# Replacing residues in a nanobody directed at ImuA

The target is the translesion DNA synthesis-associated protein ImuA from an Oceanospirillaceae bacterium, and the binder is a 117-residue nanobody.

Target sequence: MALTQLNQLEQQRLVWRARQVAGPDQRRQSSFYPALDQHLQGGWPQAGLVELACGAIGIGELRLLLPLLAQAKLRLQVWINPPAELNGQALSQHGISLNQTLLVRCQNPQHALWSAEQSLTSGCCSHLLLWGPNLTSTQAKRLQVAAKDNQVLMFWLHSQPAPSASALPISARLALTPQATGLSLQIYKSQGQWPQHPCHINMHQLWPSLTAQPQPVANNIVVLPAQGR

Starting nanobody: QVQLQESGGGLVQAGGSLRLSCKASGITVSNVSTTWYRQAPGKERELVALIISERLTATVDSVKGRFTISRDNVQNTVYLEMNNLKPEDTAVYYCNARIKNTLDEYWGQGTQVTVSS

Predicted starting complex, target first:
């Protein structure tokens, strides 16, 4: 009976229409870069695992994420193994509230993955950033499920220039390339259909003082002598 | 039903110590993430310390090295050990529990900590 009724609904396009209606899992959050929001069909996923292959650390990948992360949140942001020059003072200078941010540093890759899983399932976390390690398909699936089930947007950042050829069951797989004006973003996988050409993200309007080079800390603006007020 | 009972607050001289307790009933502290918040008069509530698991805890910078969060699974209680207290630590301290793999949260009624100079 269920299979016969399902076939009738598909012929009447009732099931087809239900599959095409945007549900809560397909809603997006703005990246605060209009070109990127168009390229990603509304911005970042609401929850799930997003891979960012950066080729190297410090190419401007944080500038890509900071507008999203600087929003007022009731839950924590968890940062696991960020670059060593990004400590609590550096994060505050980039507009991140330390009262809503947990920094975790682990030398053991298994402890970093364990910390990510614990943070995703904690109920306390809304956003998670993990720098390395490489993920197996099983590890990526586990993190993706935990992130979606707990309504966490997780970014996995690593130093390979592109996502690996292995299929990973995650929400998005992206590669970043530095440019003088910002970043170029190439989609290797996303939900739905996605553009095959890169998105050029101009970061000068949001980051005019950082257009010359990625810097470990942008404190040259914060420490200018005329800024005592 | 879930209840969190804070205790251990009070009046203390600057440089002194207190240990706050958050005793849970209706839930098991090993199945929740527990956060201590504080709220001074006229200020917004702020996070002080967090325990997700035995190996994943944190404190905010303003209390780092002075406050320690821990839990006792046998007593079903989370502790905040507060040392070298300062007048700016004066606040009502709240225990918050969030059930793992859910968005459900519970609050205690708070305990007053007053640090005199």
């Amino acid at each position: 009976m269920a299979l016969t009724q399902l076939n009738q609904l598909e012929q009447q396009r009732l099931v087809w229409r239900a599959r095409q209606v945007a549900g809560p899992d397909q809603r997006r959050q703005s990246s605060f870069y209009p070109a990127l929001d168009q390229h990603l069909q509304g911005g970042w996923p609401q929850a799930g695992l997003v891979e960012l292959a950066c080729g190297a650390i410090g190419i401007g990948e944080l500038r890509l994420l900071l507008p999203l992360l600087a929003q007022a949140k009731l839950r924590l942001q968890v940062w696991i193994n960020p670059p060593a020059e990004l400590n609590g003072q550096a994060l505050s200078q980039h507009g991140i509230s330390l009262n809503q941010t947990l920094l975790v540093r682990c030398q053991n890759p298994q402890h970093a993955l364990w910390s990510a899983e614990q943070s995703l399932t904690s109920g306390c976390c809304s956003h998670l950033l993990l720098w390395g390690p490489n993920l197996t398909s099983t590890q990526a699936k586990r993190l993706q499920v935990a992130a979606k089930d707990n309504q966490v947007l997780m970014f996995w950042l690593h130093s390979q220039p592109a996502p690996s050829a292995s299929a990973l069951p995650i929400s998005a797989r992206l590669a970043l390339t530095p440019q003088a004006t910002g970043l170029s973003l190439q989609i290797y996988k996303s939900q739905g259909q996605w553009p095959q050409h890169p998105c050029h993200i101009n970061m000068h309007q949001l980051w005019p003082s950082l257009t010359a080079q990625p810097q470990p800390v942008a404190n040259n603006i914060v420490v200018l002598p005329a800024q005592g007020r | 039903q879930v209840q969190l009972q804070e205790s251990g607050g009070g009046l203390v001289q600057a440089g002194g110590s207190l240990r706050l307790s958050c005793k849970a009933s209706g839930i098991t502290v090993s199945n929740v993430s527990t956060t201590w918040y504080r709220q001074a008069p006229g200020k917004e509530r702020e996070l002080v310390a967090l325990i997700i698991s035995e190996r994943l805890t944190a404190t905010v910078d303003s209390v780092k090295g002075r406050f320690t969060i821990s839990r006792d699974n046998v007593q079903n209680t989370v502790y905040l050990e507060m040392n070298n207290l300062k007048p700016e630590d004066t606040a009502v301290y709240y225990c918050n529990a969030r059930i793992k793999n859910t968005l459900d949260e519970y609050w205690g009624q708070g305990t007053q900590v007053t640090v005199s100079s």

Every structure and binding effect here is computed, and none is measured. Numbering is sequential along each chain, not by an antibody scheme. Residues belong to the nanobody unless marked as the target's.

In the starting model, Ser33 of CDR1 hydrogen-bonds to the backbone of target Ser122. CDR2 lies along the target helix bearing Trp114, Gln118 and Ser122. CDR3 meets target Thr121, Gly123, Cys124, Asn150 and Gln151, while framework Leu47 rests on target Leu76. Each round edits the best design so far, called the baseline, and is compared with it.

## Round 1: p.Ser33Gly/p.Lys100Tyr/p.Asn101Thr

Ser33 bonds to target Ser122, Lys100 grazes the same helix, and Asn101 hydrogen-bonds to target Thr121 and Asn150. As a result of these replacements, much predicted affinity is lost. No reliable pose emerges, and the damage cannot be assigned to any one change.

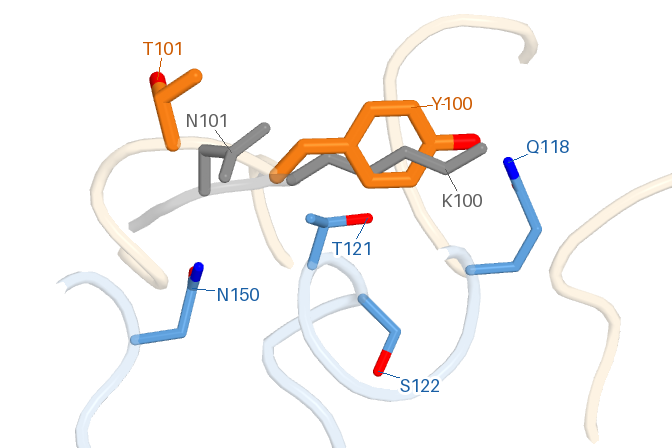
Replacements p.Lys100Tyr/p.Asn101Thr are overlaid on the baseline pose near target Thr121 and Asn150, with old side chains gray, new ones orange and target residues blue. In every panel, a dashed line is a polar contact in that particular model; only those that persist from model to model count as bonds in the text.

## Round 2: p.Ser33Tyr/p.Leu56Ser/p.Arg98Trp

Ser33 touches target Ser122, Leu56 target Trp114, and Arg98 target Gly123 and Cys124. Consider this combination, which worsens predicted binding sharply. The model cannot place it with confidence; added bulk or lost hydrophobic contact could be responsible.

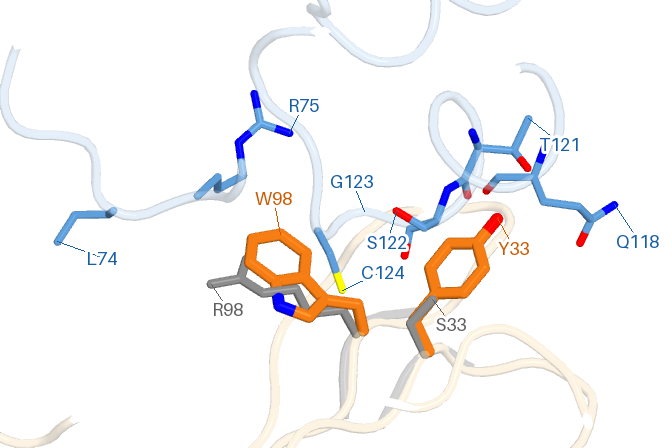
Replacements p.Ser33Tyr/p.Arg98Trp are overlaid on the baseline pose near target Arg75, Ser122 and Cys124.

## Round 3: p.Thr57Lys

Thr57 in CDR2 has no lasting contact with the target. The variant's predicted binding outperforms the baseline, so Lys57 is kept. Lysine makes no steady contact either, leaving the gain unexplained.

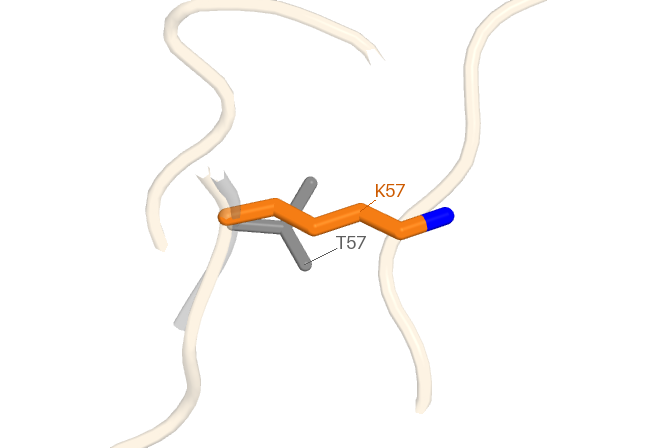
Replacement p.Thr57Lys has no target residue close enough to draw.

## Round 4: p.Arg55Glu

Arg55 in CDR2 lies against target Trp114. What is modeled here is a charge reversal, and it appears to impair binding, so Arg55 stays. Glutamate still touches the tryptophan, but an electron-rich aromatic face probably prefers a positive neighbor.

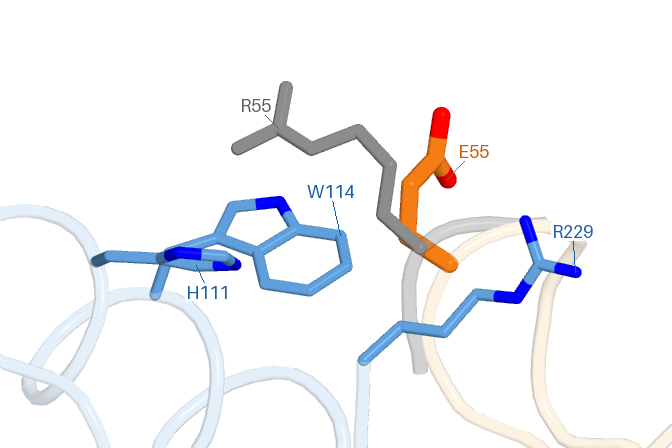
Replacement p.Arg55Glu is shown with target His111, Trp114 and Arg229.

## Round 5: p.Arg98Asn

Arg98 in CDR3 touches target Arg75, Gly123 and Cys124, hydrogen-bonding to the glycine's backbone. The variant behaves as an improved binder in the prediction and becomes the baseline. Asn98 keeps contact with target Gly123 and Cys124. Relief from repulsion between the arginines may outweigh the lost hydrogen bond.

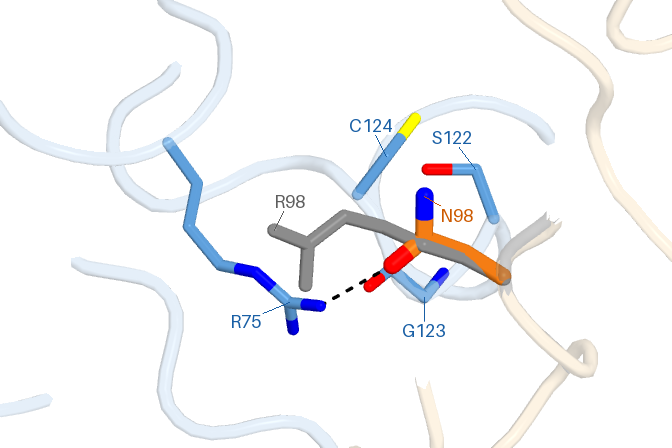
Replacement p.Arg98Asn appears near target Arg75, Gly123 and Cys124, with the old binder overlaid on the new pose.

## Round 6: p.Ile99Val

Ile99 in CDR3 only brushes target Ser122 and Gly123. As a result of p.Ile99Val, predicted affinity is neither clearly gained nor lost, and the baseline stands. The pose shifts and Glu46 leaves target Asn99, but valine brushes the same residues, suggesting that the missing methyl group matters little.

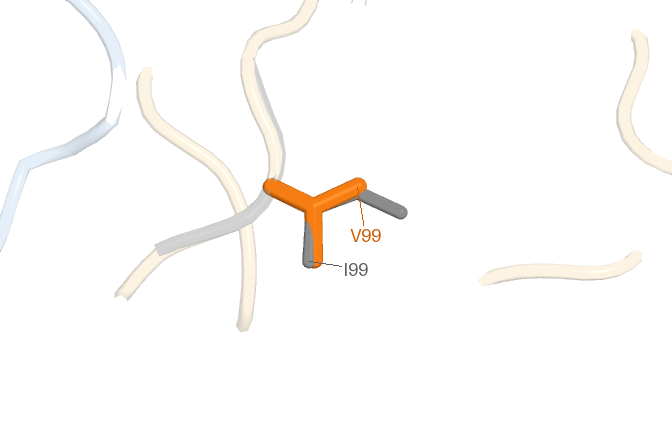
Replacement p.Ile99Val appears with the old binder overlaid on the new pose and no target residue in range.

## Round 7: p.Leu56Pro

Leu56 in CDR2 rests against target Trp114 and Ser115. Consider proline here, which greatly worsens predicted binding. No dependable pose results. Proline shortens the hydrophobic reach and constrains the backbone, and either could hurt.

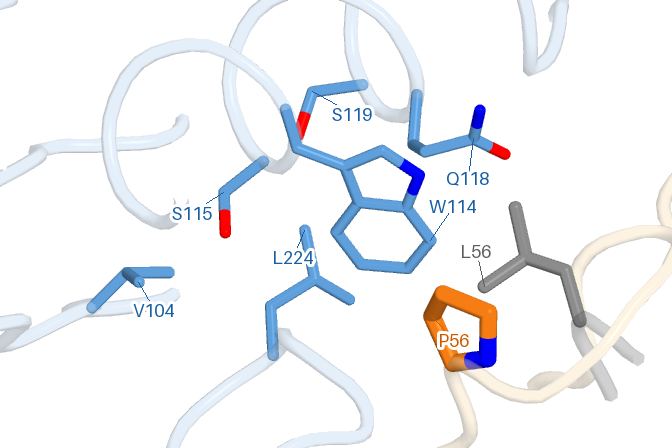
Replacement p.Leu56Pro is shown with target Trp114 and Ser115.

## Round 8: p.Ser33Asn

Ser33 sits against target Ser122 and bonds to its backbone. The variant's predicted binding falls far below the baseline. Its placement is uncertain, perhaps because asparagine, though also polar, is too large for the site.

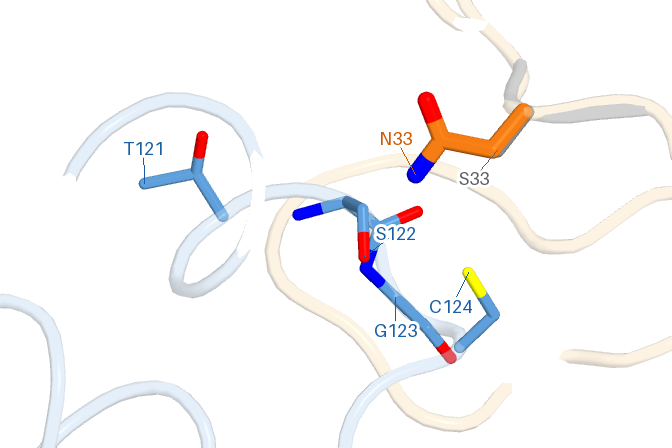
Replacement p.Ser33Asn is overlaid on the baseline pose near target Ser122 and Gly123.

## Round 9: p.Leu50Phe/p.Ile52Glu/p.Ser53Asp

In CDR2, Leu50 meets target Leu76, Ile52 target Gln118 and Ser122, and Ser53 target Trp114. Modeled together, these replacements appear to impair binding severely. No convincing complex forms. Burying new charges or fitting a larger ring may be costly, but the effects are not separated.

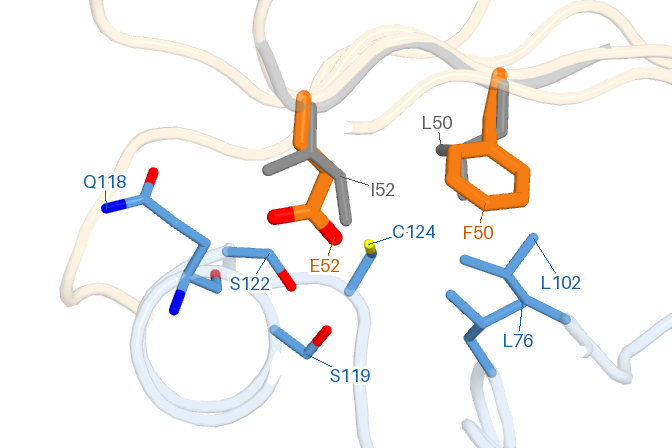
Replacements p.Leu50Phe/p.Ile52Glu are overlaid on the baseline pose near target Leu76, Gln118 and Ser122.

## Round 10: p.Ser30Asp/p.Val32Leu/p.Ile99Val

Ser30 and Val32 in CDR1 make no steady target contact, while Ile99 grazes target Ser122 and Gly123. The variant behaves as an improved binder in the model, and all three replacements carry forward. Their contacts are unchanged, and Glu46 leaves target Asn99, so contacts do not explain the gain. Since p.Ile99Val alone is about neutral, the CDR1 changes probably contribute, perhaps through loop shape.

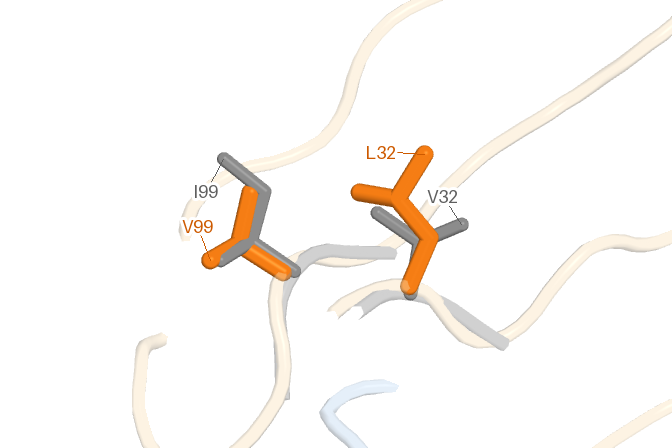
Replacements p.Val32Leu/p.Ile99Val have no target residue close enough to draw.

## Round 11: p.Ser33Phe/p.Leu103Ala/p.Glu105Arg

Ser33 bonds to target Ser122; in CDR3, Leu103 touches target Gln151 and Glu105 has no steady partner. As a result of these replacements, predicted affinity drops steeply. The pose is unresolved. Crowding at position 33 would fit round 8, although the other changes may also hurt.

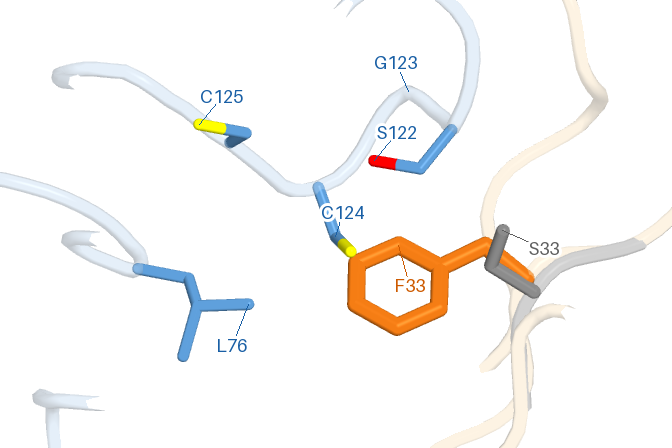
Replacement p.Ser33Phe is overlaid on the baseline pose near target Leu76, Ser122 and Cys124.

## Round 12: p.Ser53Pro

Ser53 now only skims target Trp114 and Gln118. Consider p.Ser53Pro, which makes predicted binding far worse. Yet proline settles against both residues, Glu46 reaches target Asn99, and Leu47 reaches target Leu76. The added contacts do not explain the loss; strain in CDR2 is one possibility.

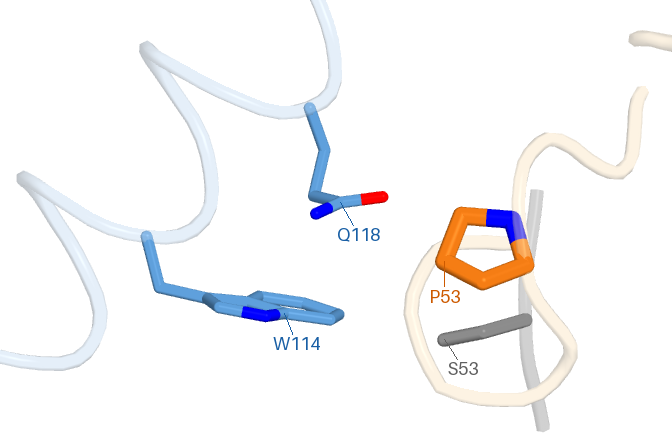
Replacement p.Ser53Pro is shown with target Trp114 and Gln118.

## Round 13: p.Asn101Glu

Asn101 in CDR3 lies against target Thr121, and their backbones share a hydrogen bond. The variant's computed binding underperforms the baseline by a wide margin. Both interactions survive, though the pose shifts. The longer, charged side chain may fit poorly even with the backbone bond intact.

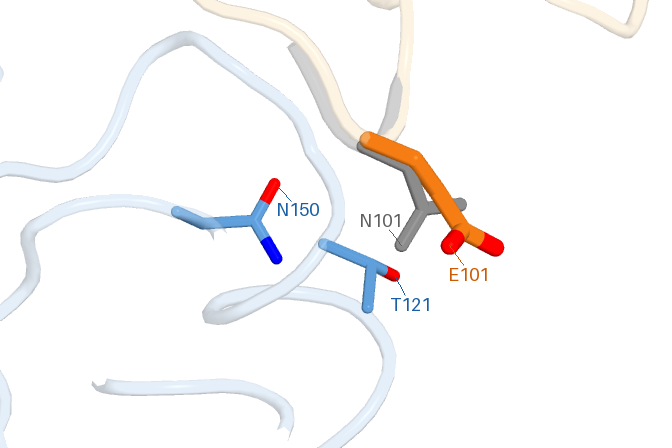
Replacement p.Asn101Glu appears near target Thr121 and Asn150, with the old binder overlaid on the new pose.

## Round 14: p.Ser33Arg

The baseline's Ser33 still bonds to the backbone of target Ser122. What is modeled is arginine in its place, and it appears to impair binding greatly. No trustworthy pose is found. As with asparagine, a larger side chain probably cannot reproduce serine's close fit.

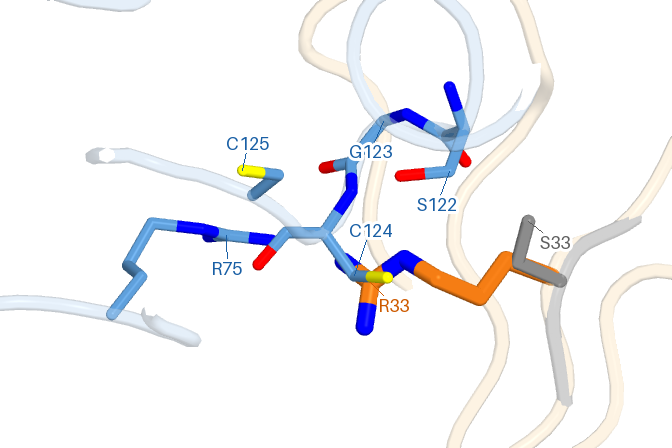
Replacement p.Ser33Arg is overlaid on the baseline pose near target Arg75 and Ser122.

## Round 15: p.Asp30Arg/p.Lys57Pro/p.Asn98Arg

Asp30 and Lys57 lack steady target contacts, while Asn98 touches target Gly123 and Cys124. The variant behaves as a badly compromised binder in the prediction. Arg98 regains its bond to target Gly123 and its contact with target Arg75; the other two still have no steady partner. Renewed repulsion may contribute, as may proline's constraint on CDR2.

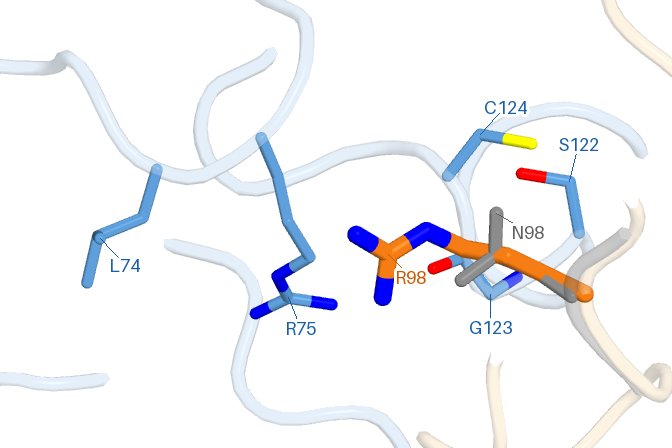
Replacement p.Asn98Arg is shown with target Arg75, Gly123 and Cys124.

## Round 16: p.Leu56Gln

Leu56 leans on target Trp114 and Ser115. As a result of p.Leu56Gln, much predicted affinity is lost. Glutamine keeps target Ser115 and hydrogen-bonds to target Ser119, but leaves the tryptophan. The new bond apparently cannot repay the lost hydrophobic contact.

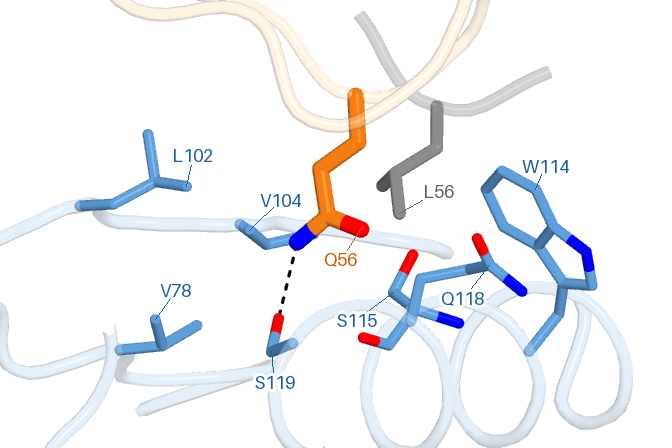
Replacement p.Leu56Gln is shown with target Trp114, Ser115 and Ser119.

## The resulting design

The best design comes from round 10 and carries p.Ser30Asp/p.Val32Leu/p.Thr57Lys/p.Arg98Asn/p.Ile99Val. Its interface is confidently modeled, and it is predicted to bind far better than the start.

Final sequence: QVQLQESGGGLVQAGGSLRLSCKASGITVDNLSTTWYRQAPGKERELVALIISERLKATVDSVKGRFTISRDNVQNTVYLEMNNLKPEDTAVYYCNANVKNTLDEYWGQGTQVTVSS

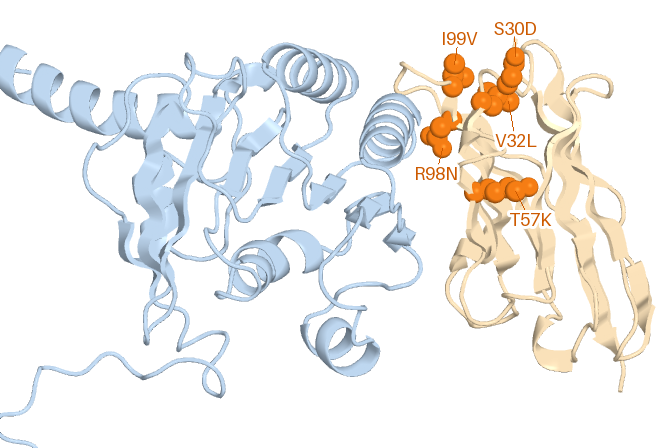
The final complex shows the target in pale blue and the nanobody in pale orange, with changed side chains as orange spheres.

## What this target wants

The predictions favor a close fit along the target helix from Trp114 to Ser122 and the loop just beyond. That means a small serine at binder position 33, with hydrophobic Leu56 and positive Arg55 against target Trp114. Neutral asparagine is preferred to arginine at 98, near target Arg75, and to glutamate at 101, beside target Thr121. Aliphatic Leu47, Leu50, Ile52 and Leu103, together with Lys100, complete the interface, though none is tested alone.

The predictions disfavor bulk at 33, acids at 55 and 101, proline at 53 and 56, and polar glutamine at 56. Extra contacts do not guarantee better predicted binding, and positions without steady target contact, such as 57, can still improve it.